# Reshaping a minibinder for a pyridoxamine 5'-phosphate oxidase family protein

The binder covers a patch of its target made of a loop, the short helix that follows it and some neighboring strand and loop residues. The target is a pyridoxamine 5'-phosphate oxidase family protein from Actinomycetes, possibly a single domain, and the binder has 63 residues in three helices.

Target sequence: MSERSPYVEPLTLPPEYGTVRTTLSWEDVASRLSAAPRYWLATVRADGRPHAVPVDGLWEGDCFWFGGSAVTVHHANLIGNGRVAVHTEDAMAPVIVEGVAQLITASADQAETLAAGSRAKYGYGDSAVYRSPVWRVTPQRVLAWTKFPTDATRFVFAD

Starting binder: MAFEDLSDEEIKALLERFYKNFLGSDAETQGNMILLLASTLKANPRESIKEMLEILKEIYAAR

Here is the predicted structure of the unmutated complex.
């Protein structure tokens, strides 16, 4: 469990989109990230063109974690530019993470936690997650709502 | 998204991007890239992946 608490504010919207009346709690939004079955990962190609692909992954320790093959377009993109967006599947009630991906070898304790999470969620992950470098996305901002615009919320994480 | 269906030529193109990014990366990132490519080779034992891994290991060892 991460000890970081983000700054929480209503999303700033053009007047014609309506008024934000309330904000979501980070605890509830983080729970939705953890519970999501899969995610969309948006990366930037070397020439600036966007790329989007569904990925398996885990929300753990207020970071998003994913693995996979070095020979994919999104991995090549991330090596060159770690700026990334990760979001849940439901566009009507999304959670959208904007952050920076880093390729790291997790500590033994972190790798065990991630492997257990991957097994519970997907039925795999022992060798790939546990013993190989993985991508860790550190959030900078998270946008979320359950009913736009009423509860549209931005979460801002300190650097 | 069908990266497991990539041709040998498509894999080679991705490996060339990996190589260029490797040369521009610091030592810690280079080490992690080598480990990732080794794991990728174990899951997908293509000769092009093996050849690239050997090249990167030689460059890294010469640091």
């Amino acid at each position: 469990m991460s000890e970081r608490s983000p700054y929480v504010e209503p999303l700033t919207l053009p007047p014609e989109y309506g008024t934000v009346r309330t904000t979501l709690s980070w605890e509830d939004v983080a729970s939705r990230l953890s519970a999501a079955p899969r995610y969309w990962l948006a990366t930037v190609r070397a020439d600036g063109r966007p790329h989007a692909v569904p990925v398996d992954g885990l929300w753990e320790g207020d970071c998003f974690w994913f693995g996979g093959s070095a020979v994919t377009v999104h991995h090549a993109n991330l090596i060159g530019n770690g700026r990334v967006a990760v979001h849940t599947e439901d566009a009507m009630a999304p959670v959208i993470v904007e952050g920076v991906a880093q390729l790291i070898t997790a500590s033994a304790d972190q790798a065990e936690t991630l492997a257990a999470g991957s097994r519970a969620k997907y039925g795999y992950g022992d060798s790939a997650v546990y013993r190989s470098p993985v991508w860790r996305v550190t959030p900078q901002r998270v946008l979320a709502w359950t009913k736009f615009p009423t509860d549209a919320t931005r979460f801002v994480f300190a650097d | 998204m069908a990266f497991e269906d990539l041709s040998d030529e498509e894999i080679k193109a991705l490996l060339e991007r990996f190589y260029k990014n490797f040369l521009g990366s610091d030592a810690e990132t280079q080490g992690n890239m080598i480990l990732l490519l080794a794991s990728t080779l174990k899951a997908n034992p293509r000769e092009s992946i093996k050849e690239m891994l050997e090249i990167l290991k030689e460059i890294y060892a010469a640091r």

All structures and binding effects here are computed estimates that no experiment has tested. Each trial makes swaps in the binder and is compared with the current lead, which is initially the starting design.

## Trial 1: F to D at position 3, L to Q at position 14

What follows when two greasy side chains turn polar? Predicted binding is weaker. Binder F3, in the opening loop, has no lasting contact, but L14 in the first helix rests on target V71, T72 and V73. The variant cannot be placed reliably, so its contacts are unknown; losing leucine's fit against the valines is a plausible cause.

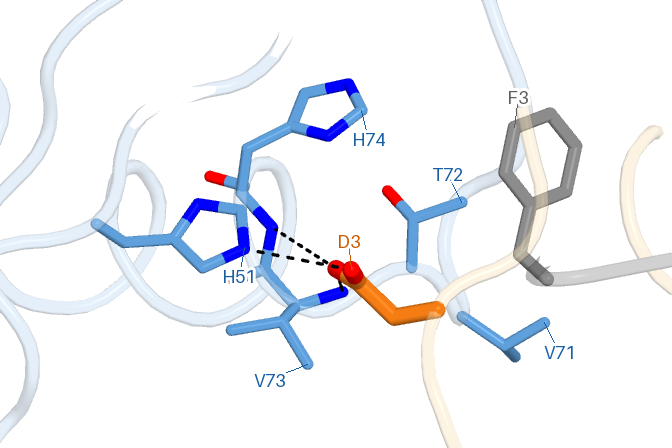
F to D at position 3 near target H51 and V71 to H74, with the old side chain gray, the new one orange and the target blue. These views use one predicted model apiece and draw its polar contacts as dashes; the description keeps to bonds found in a majority of the models.

## Trial 2: L to M at position 37, T to Y at position 40

How do these second-helix swaps fare? The design ranks lower, with no dependable pose. Binder L37 only grazes target A70, while T40 lies against S69 and A70 and hydrogen-bonds to the A70 backbone. Tyrosine's hydroxyl sits much farther out and probably cannot reproduce that close bond.

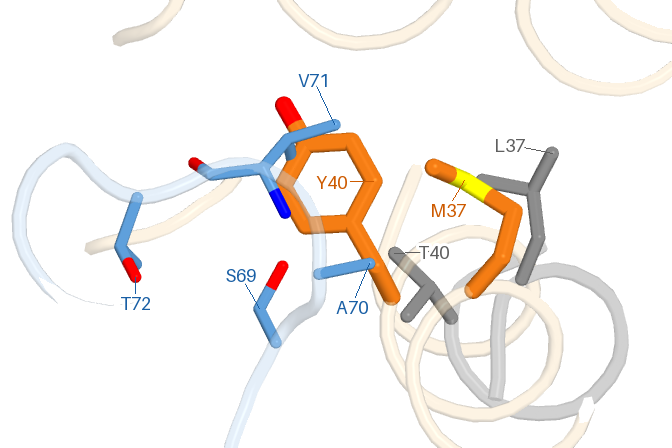
The swaps at positions 37 and 40, overlaid on the lead's pose beside target S69 to T72.

## Trial 3: I to V at position 11, F to M at position 18

What if both first-helix positions stay hydrophobic but shrink? The variant is expected to be a weaker binder, and its placement is uncertain. Binder I11 brushes target V71, and F18 leans on A70. Both replacements could still pack in principle, so these contacts do not explain the loss.

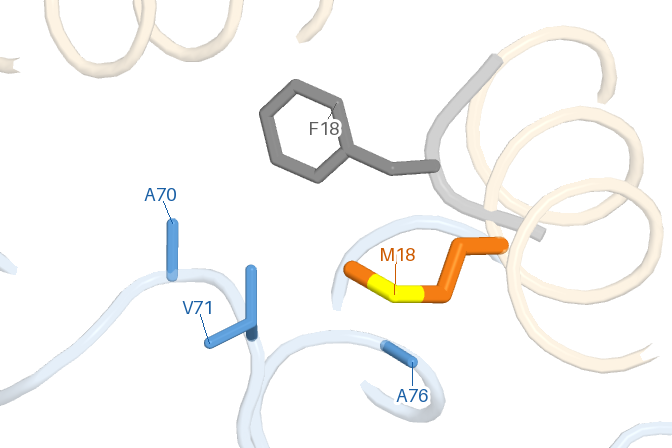
F to M at position 18 with target A70, V71 and A76.

## Trial 4: F to E at position 3, F to H at position 18, L to Q at position 37

What does added polarity do here? It is predicted to impair binding, leaving no convincing pose. Of the original binder residues, only F18 makes a firm contact, with target A70. Histidine keeps a ring there, but its effect cannot be separated from the other swaps.

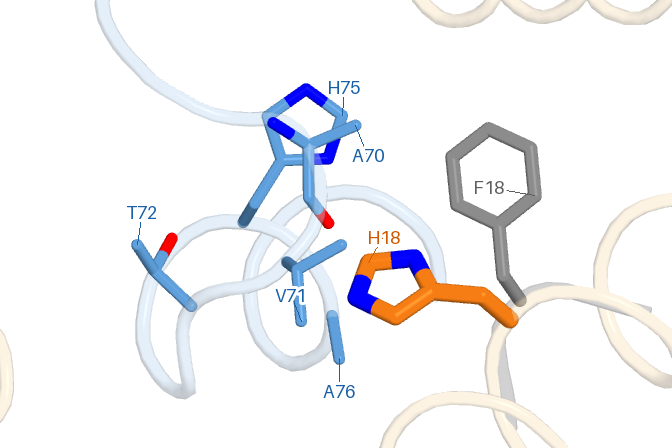
F to H at position 18 near target A70, H75 and A76.

## Trial 5: M to V at position 1, N to Y at position 21, N to M at position 32, L to Y at position 37

Where does this combination rank? It ranks worse, without a reliable pose. Binder M1 and L37 are marginal contacts, and N21 touches target I79. Binder N32 does more, hydrogen-bonding to target T105 and the L103 backbone while nestling against L103, I104 and P133. Methionine lacks the amide for those bonds.

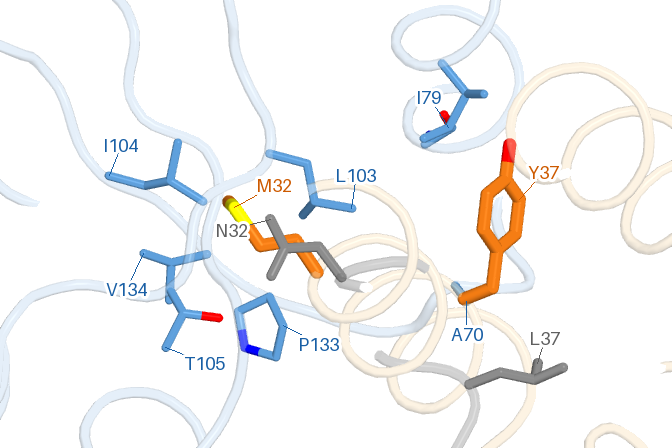
The swaps at positions 32 and 37, overlaid on the lead's pose near target A70, L103, T105 and P133.

## Trial 6: R to M at position 17, N to V at position 32, M to L at position 33, T to M at position 40

How does a more hydrophobic face perform? Predicted binding is weaker, and the pose is unresolved. Binder M33 sits on target I79, a role leucine might fill. The other swaps remove hydrogen-bonding side chains: R17 bonds to target N77 and the A76 backbone, N32 to L103 and T105, and T40 to A70. Their combined loss may be the cost.

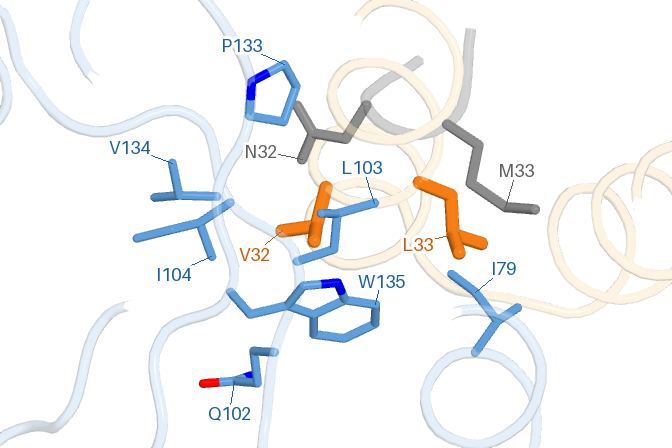
The swaps at positions 32 and 33, overlaid on the lead's pose near target I79, L103 and P133.

## Trial 7: F to I at position 18, L to E at position 36

What happens with a branched chain at one site and an acid at the other? The design ranks lower and finds no clear pose. Binder F18 and L36 both contact target A70, and L36 also reaches L103. A charge between those nonpolar residues would probably be costly to bury.

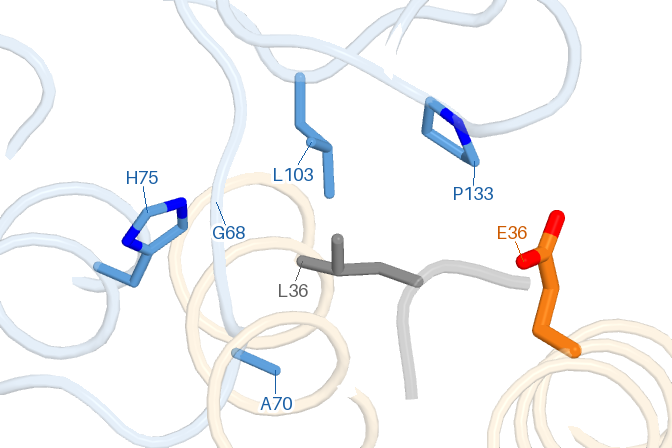
L to E at position 36, overlaid on the lead's pose near target A70, H75 and L103.

## Trial 8: L to H at position 14, R to K at position 17, N to K at position 21, L to K at position 36

What do a histidine and three lysines bring? The variant is expected to be a weaker binder, with no trustworthy placement. The original binder residues meet target V71 to V73, A76, N77, I79, A70 and L103. That mostly nonpolar surface offers no acidic partner for lysine, which may explain the result.

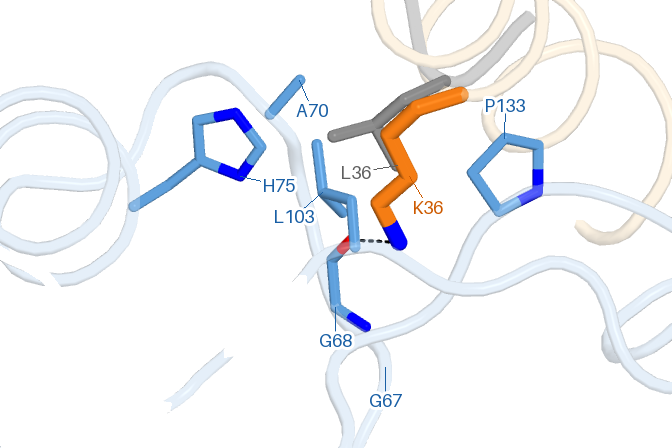
L to K at position 36 among target G68, A70, H75 and L103.

## Trial 9: F to S at position 3, L to F at position 6, L to A at position 36, I to L at position 49

How does redistributing bulk affect the design? It ranks worse, and no pose stands out. Binder F3 and L6 contribute little contact, while I49 in the third helix meets target V71. Alanine at position 36 likely leaves a gap beside target A70 and L103, though the other swaps could matter too.

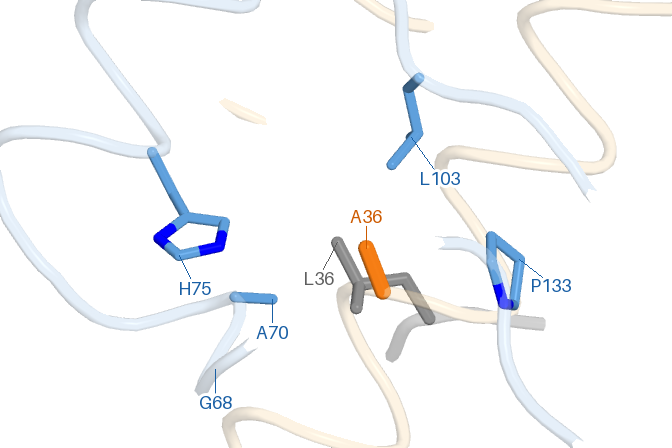
L to A at position 36, overlaid on the lead's pose near target A70, L103 and P133.

## Trial 10: F to Y at position 3, I to T at position 11, N to H at position 21, N to Q at position 32

What comes of these modest changes in shape and polarity? Together they are predicted to impair binding, and the pose is uncertain. Binder F3 and I11 are peripheral, and N21 touches target I79. Glutamine keeps the amide of N32 but extends it by a carbon, possibly overshooting target L103 and T105.

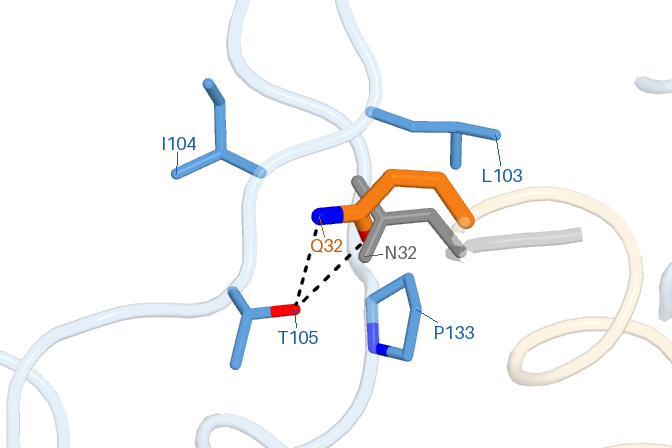
N to Q at position 32 beside target L103, I104, T105 and P133.

## Trial 11: L to R at position 14, R to Y at position 17, N to H at position 21, N to D at position 44

How does this reworking compare? Predicted binding is weaker, with no dependable pose. Binder N44 has no regular target contact, while R17 and N21 meet target A76, N77 and I79. Arginine at position 14 would bring a charge against target V71 and V73, which could mask whatever the other swaps do.

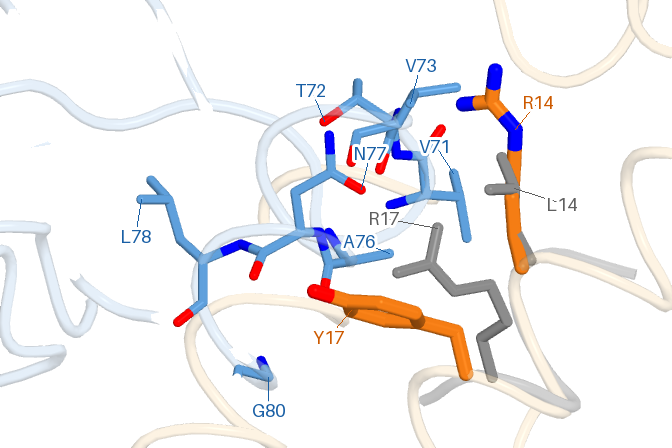
The swaps at positions 14 and 17, overlaid on the lead's pose near target V71, V73, A76 and G80.

## Trial 12: R to G at position 17, F to R at position 18, N to Q at position 21

What if arginine moves one place along the helix? The design ranks lower and cannot be placed reliably. Glycine removes the side chain that meets target A76 and N77, and it tends to destabilize helices. Position 18 also brings a charge toward target A70, while the swap beside I79 is milder.

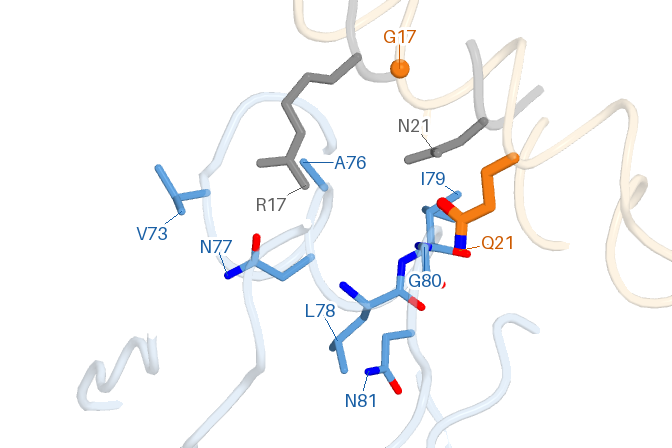
The swaps at positions 17 and 21, overlaid on the lead's pose near target A76, N77 and I79.

## Trial 13: N to Y at position 21, N to V at position 32, L to S at position 35

How do these swaps across two helices fare? The variant ranks worse, its pose unsettled. Binder N21 contacts target I79, and N32 and L35 both rest on P133. Valine cannot make asparagine's side-chain hydrogen bonds, and serine may be too short to cover the proline.

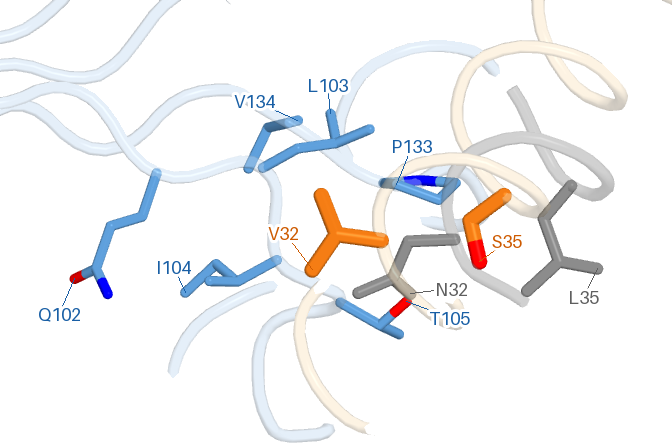
The swaps at positions 32 and 35, overlaid on the lead's pose near target L103, T105 and P133.

## Trial 14: F to Q at position 18, L to F at position 36, S to A at position 39

What if the aromatic ring shifts from the first helix to the second? Predicted binding is stronger, and all three swaps pass into the current lead. Where binder L36 touched target A70 and L103, F36 also reaches G68, S69, H75 and P133. A flat ring plausibly suits the backbone that glycine leaves exposed.

Binder Q18 replaces phenylalanine's packing on target A70 with a hydrogen bond to its backbone, and lies against A76. Binder A39 gives up serine's faint contact with target S132, while I11 settles onto V71. The new contacts point to positions 18 and 36, but neither is tested alone.

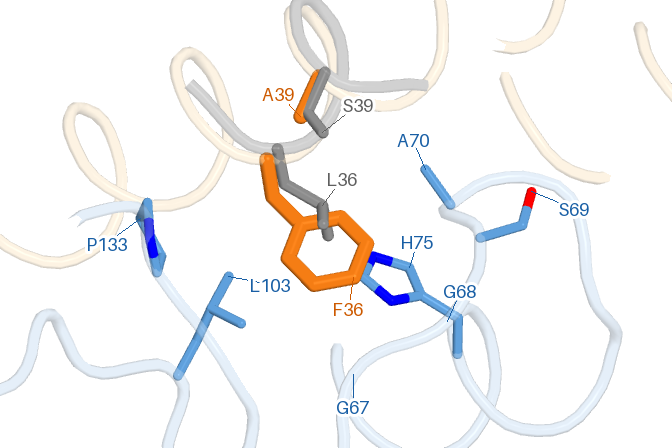
The swaps at positions 36 and 39 near target G68, A70, H75, L103 and P133.

## Trial 15: L to V at position 6, N to M at position 32, F to R at position 36

How does the current lead respond to these swaps? The variant is expected to be a much weaker binder, with no credible pose. Binder L6 merely skims target V71. The likelier causes are losing the bonds from N32 to target L103 and T105, and replacing the broadly packed F36 ring with a charged chain.

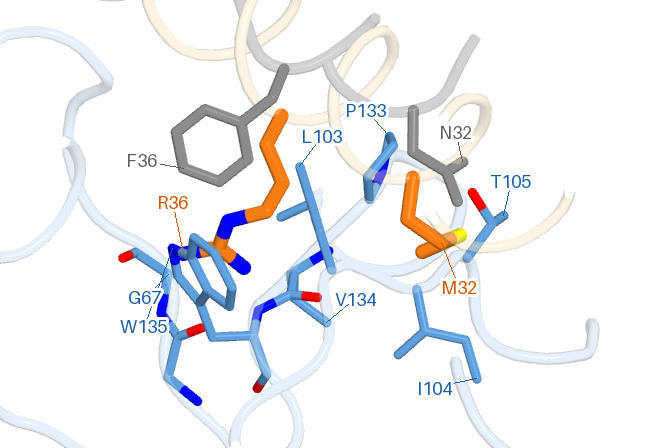
The swaps at positions 32 and 36, overlaid on the lead's pose near target G67, L103, T105 and P133.

## Trial 16: A to E at position 13, L to R at position 35

What do two new charges do? They are predicted to improve binding, and both join the current lead. Like leucine, binder R35 rests on target P133, but its tip adds hydrogen bonds to T105 and the R131 backbone. Arginine's greasy stem and polar end seem to suit this mixed surface. Position 13 makes no lasting target contact before or after, although an indirect contribution is possible.

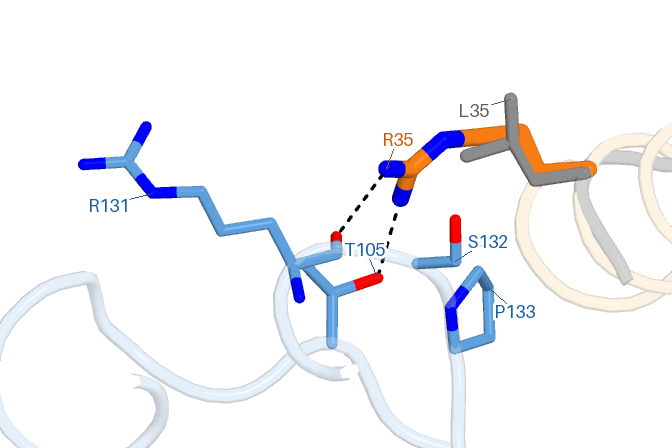
L to R at position 35 with target T105, R131, S132 and P133.

## Trial 17: F to Y at position 3, L to R at position 14

Where does this pair leave the design? It ranks far lower and has no reliable pose. Binder F3 only brushes target V53 and P54, whereas L14 now covers V71, T72, V73 and A76. Putting a charge on that largely nonpolar patch is the more probable cause.

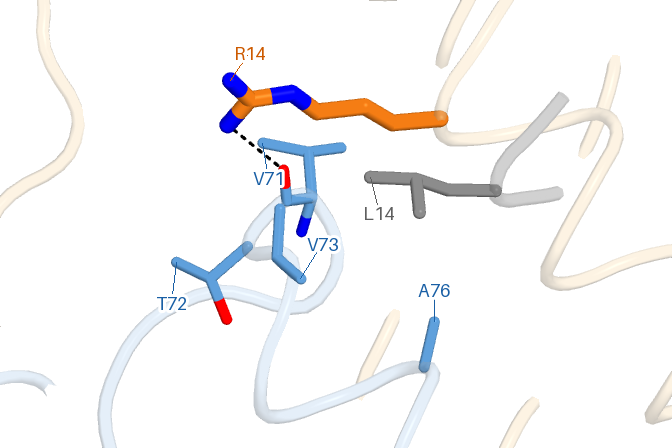
L to R at position 14 against target V71, T72, V73 and A76.

## Trial 18: L to P at position 6, R to Y at position 17, N to H at position 21, A to K at position 43

What do two aromatic rings, a proline and a lysine bring? The design ranks higher and becomes the current lead, with all four swaps. Binder Y17 gives up arginine's hydrogen bond to target N77 but keeps contact with A76 and adds A46 and G80. Binder H21 extends asparagine's contact with target I79 to G80. Such small target residues may let rings lie close.

Binder P6 still only grazes target V71, K43 makes no lasting contact, and F36 now also meets target G67. The same swaps at positions 17 and 21 appear in trial 11, so its loss may reflect the accompanying swaps or the earlier lead.

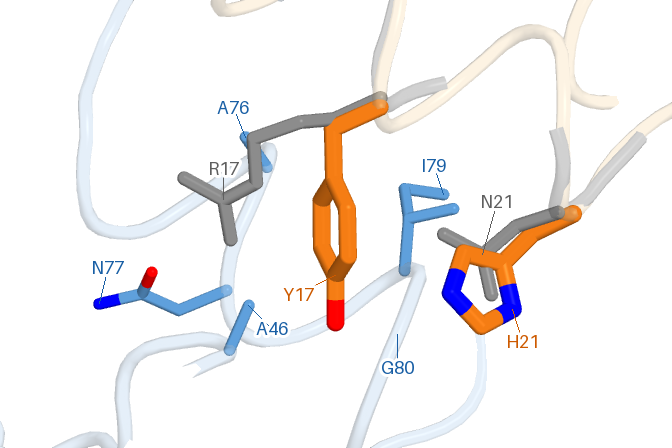
The swaps at positions 17 and 21 with target A46, A76, N77, I79 and G80.

## Trial 19: P to I at position 6, L to Q at position 14, Q to F at position 18, L to W at position 37

What happens when phenylalanine returns alongside three other swaps? Predicted binding is far weaker, and the pose is undetermined. Binder P6 and L37 have only glancing contacts. Binder Q18, however, hydrogen-bonds to target H75 and the A70 backbone, which phenylalanine's side chain cannot do. Losing the leucine over target V71 and V73 may compound the damage.

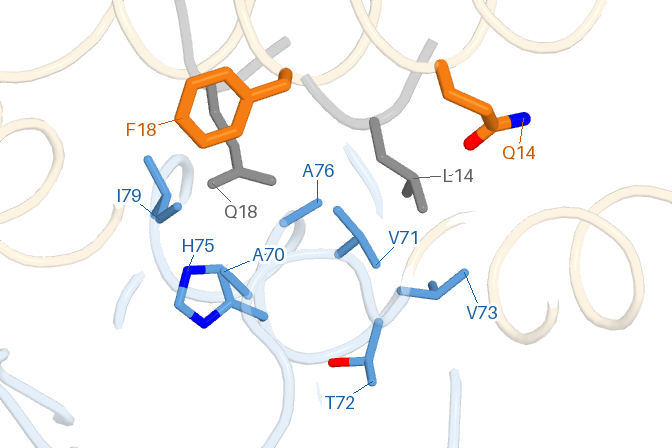
The swaps at positions 14 and 18 near target A70, V71, V73, H75 and A76.

## What this target wants from a binder

The best design comes from trial 18 and carries the swaps of trials 14, 16 and 18. It ranks far better than the start, and its interface is modeled with confidence.

Final binder: MAFEDPSDEEIKELLEYQYKHFLGSDAETQGNMIRFLAATLKKNPRESIKEMLEILKEIYAAR

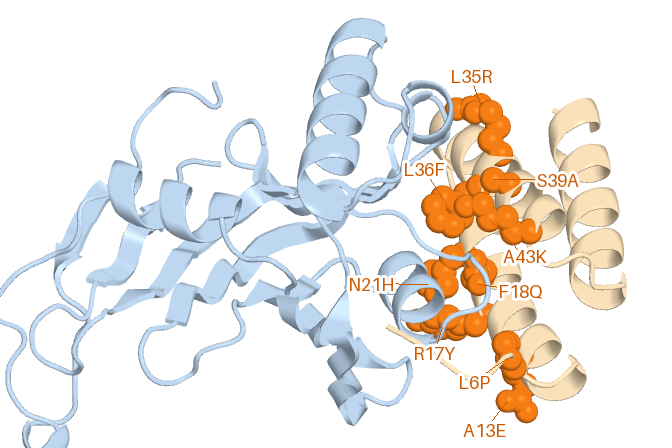
The whole final complex, with the target pale blue, the binder pale orange and side chains that differ from the start as orange spheres.

The predictions favor hydrophobic cover for target V71 and V73, centered on binder L14 and supported at V71 by I11, L15 and I49. They favor a broad nonpolar ring at binder position 36, between the target's G67 to A70 loop and H75, L103 and P133. Binder Y17 and H21 supply rings beside target G80, and M33 rests on I79.

The favored polar side chains have specific partners. Binder Q18 bonds to the target's A70 backbone and H75, N32 to the L103 backbone and T105, and T40 to the A70 backbone. Binder R35 reaches target T105 while covering P133.

The predictions argue against polar or charged residues at position 14, charged or tiny ones at 36, bulky ones at 40 and replacing N32. Because every trial combines swaps, these preferences are inferred from recurring patterns, and none is established for a single position.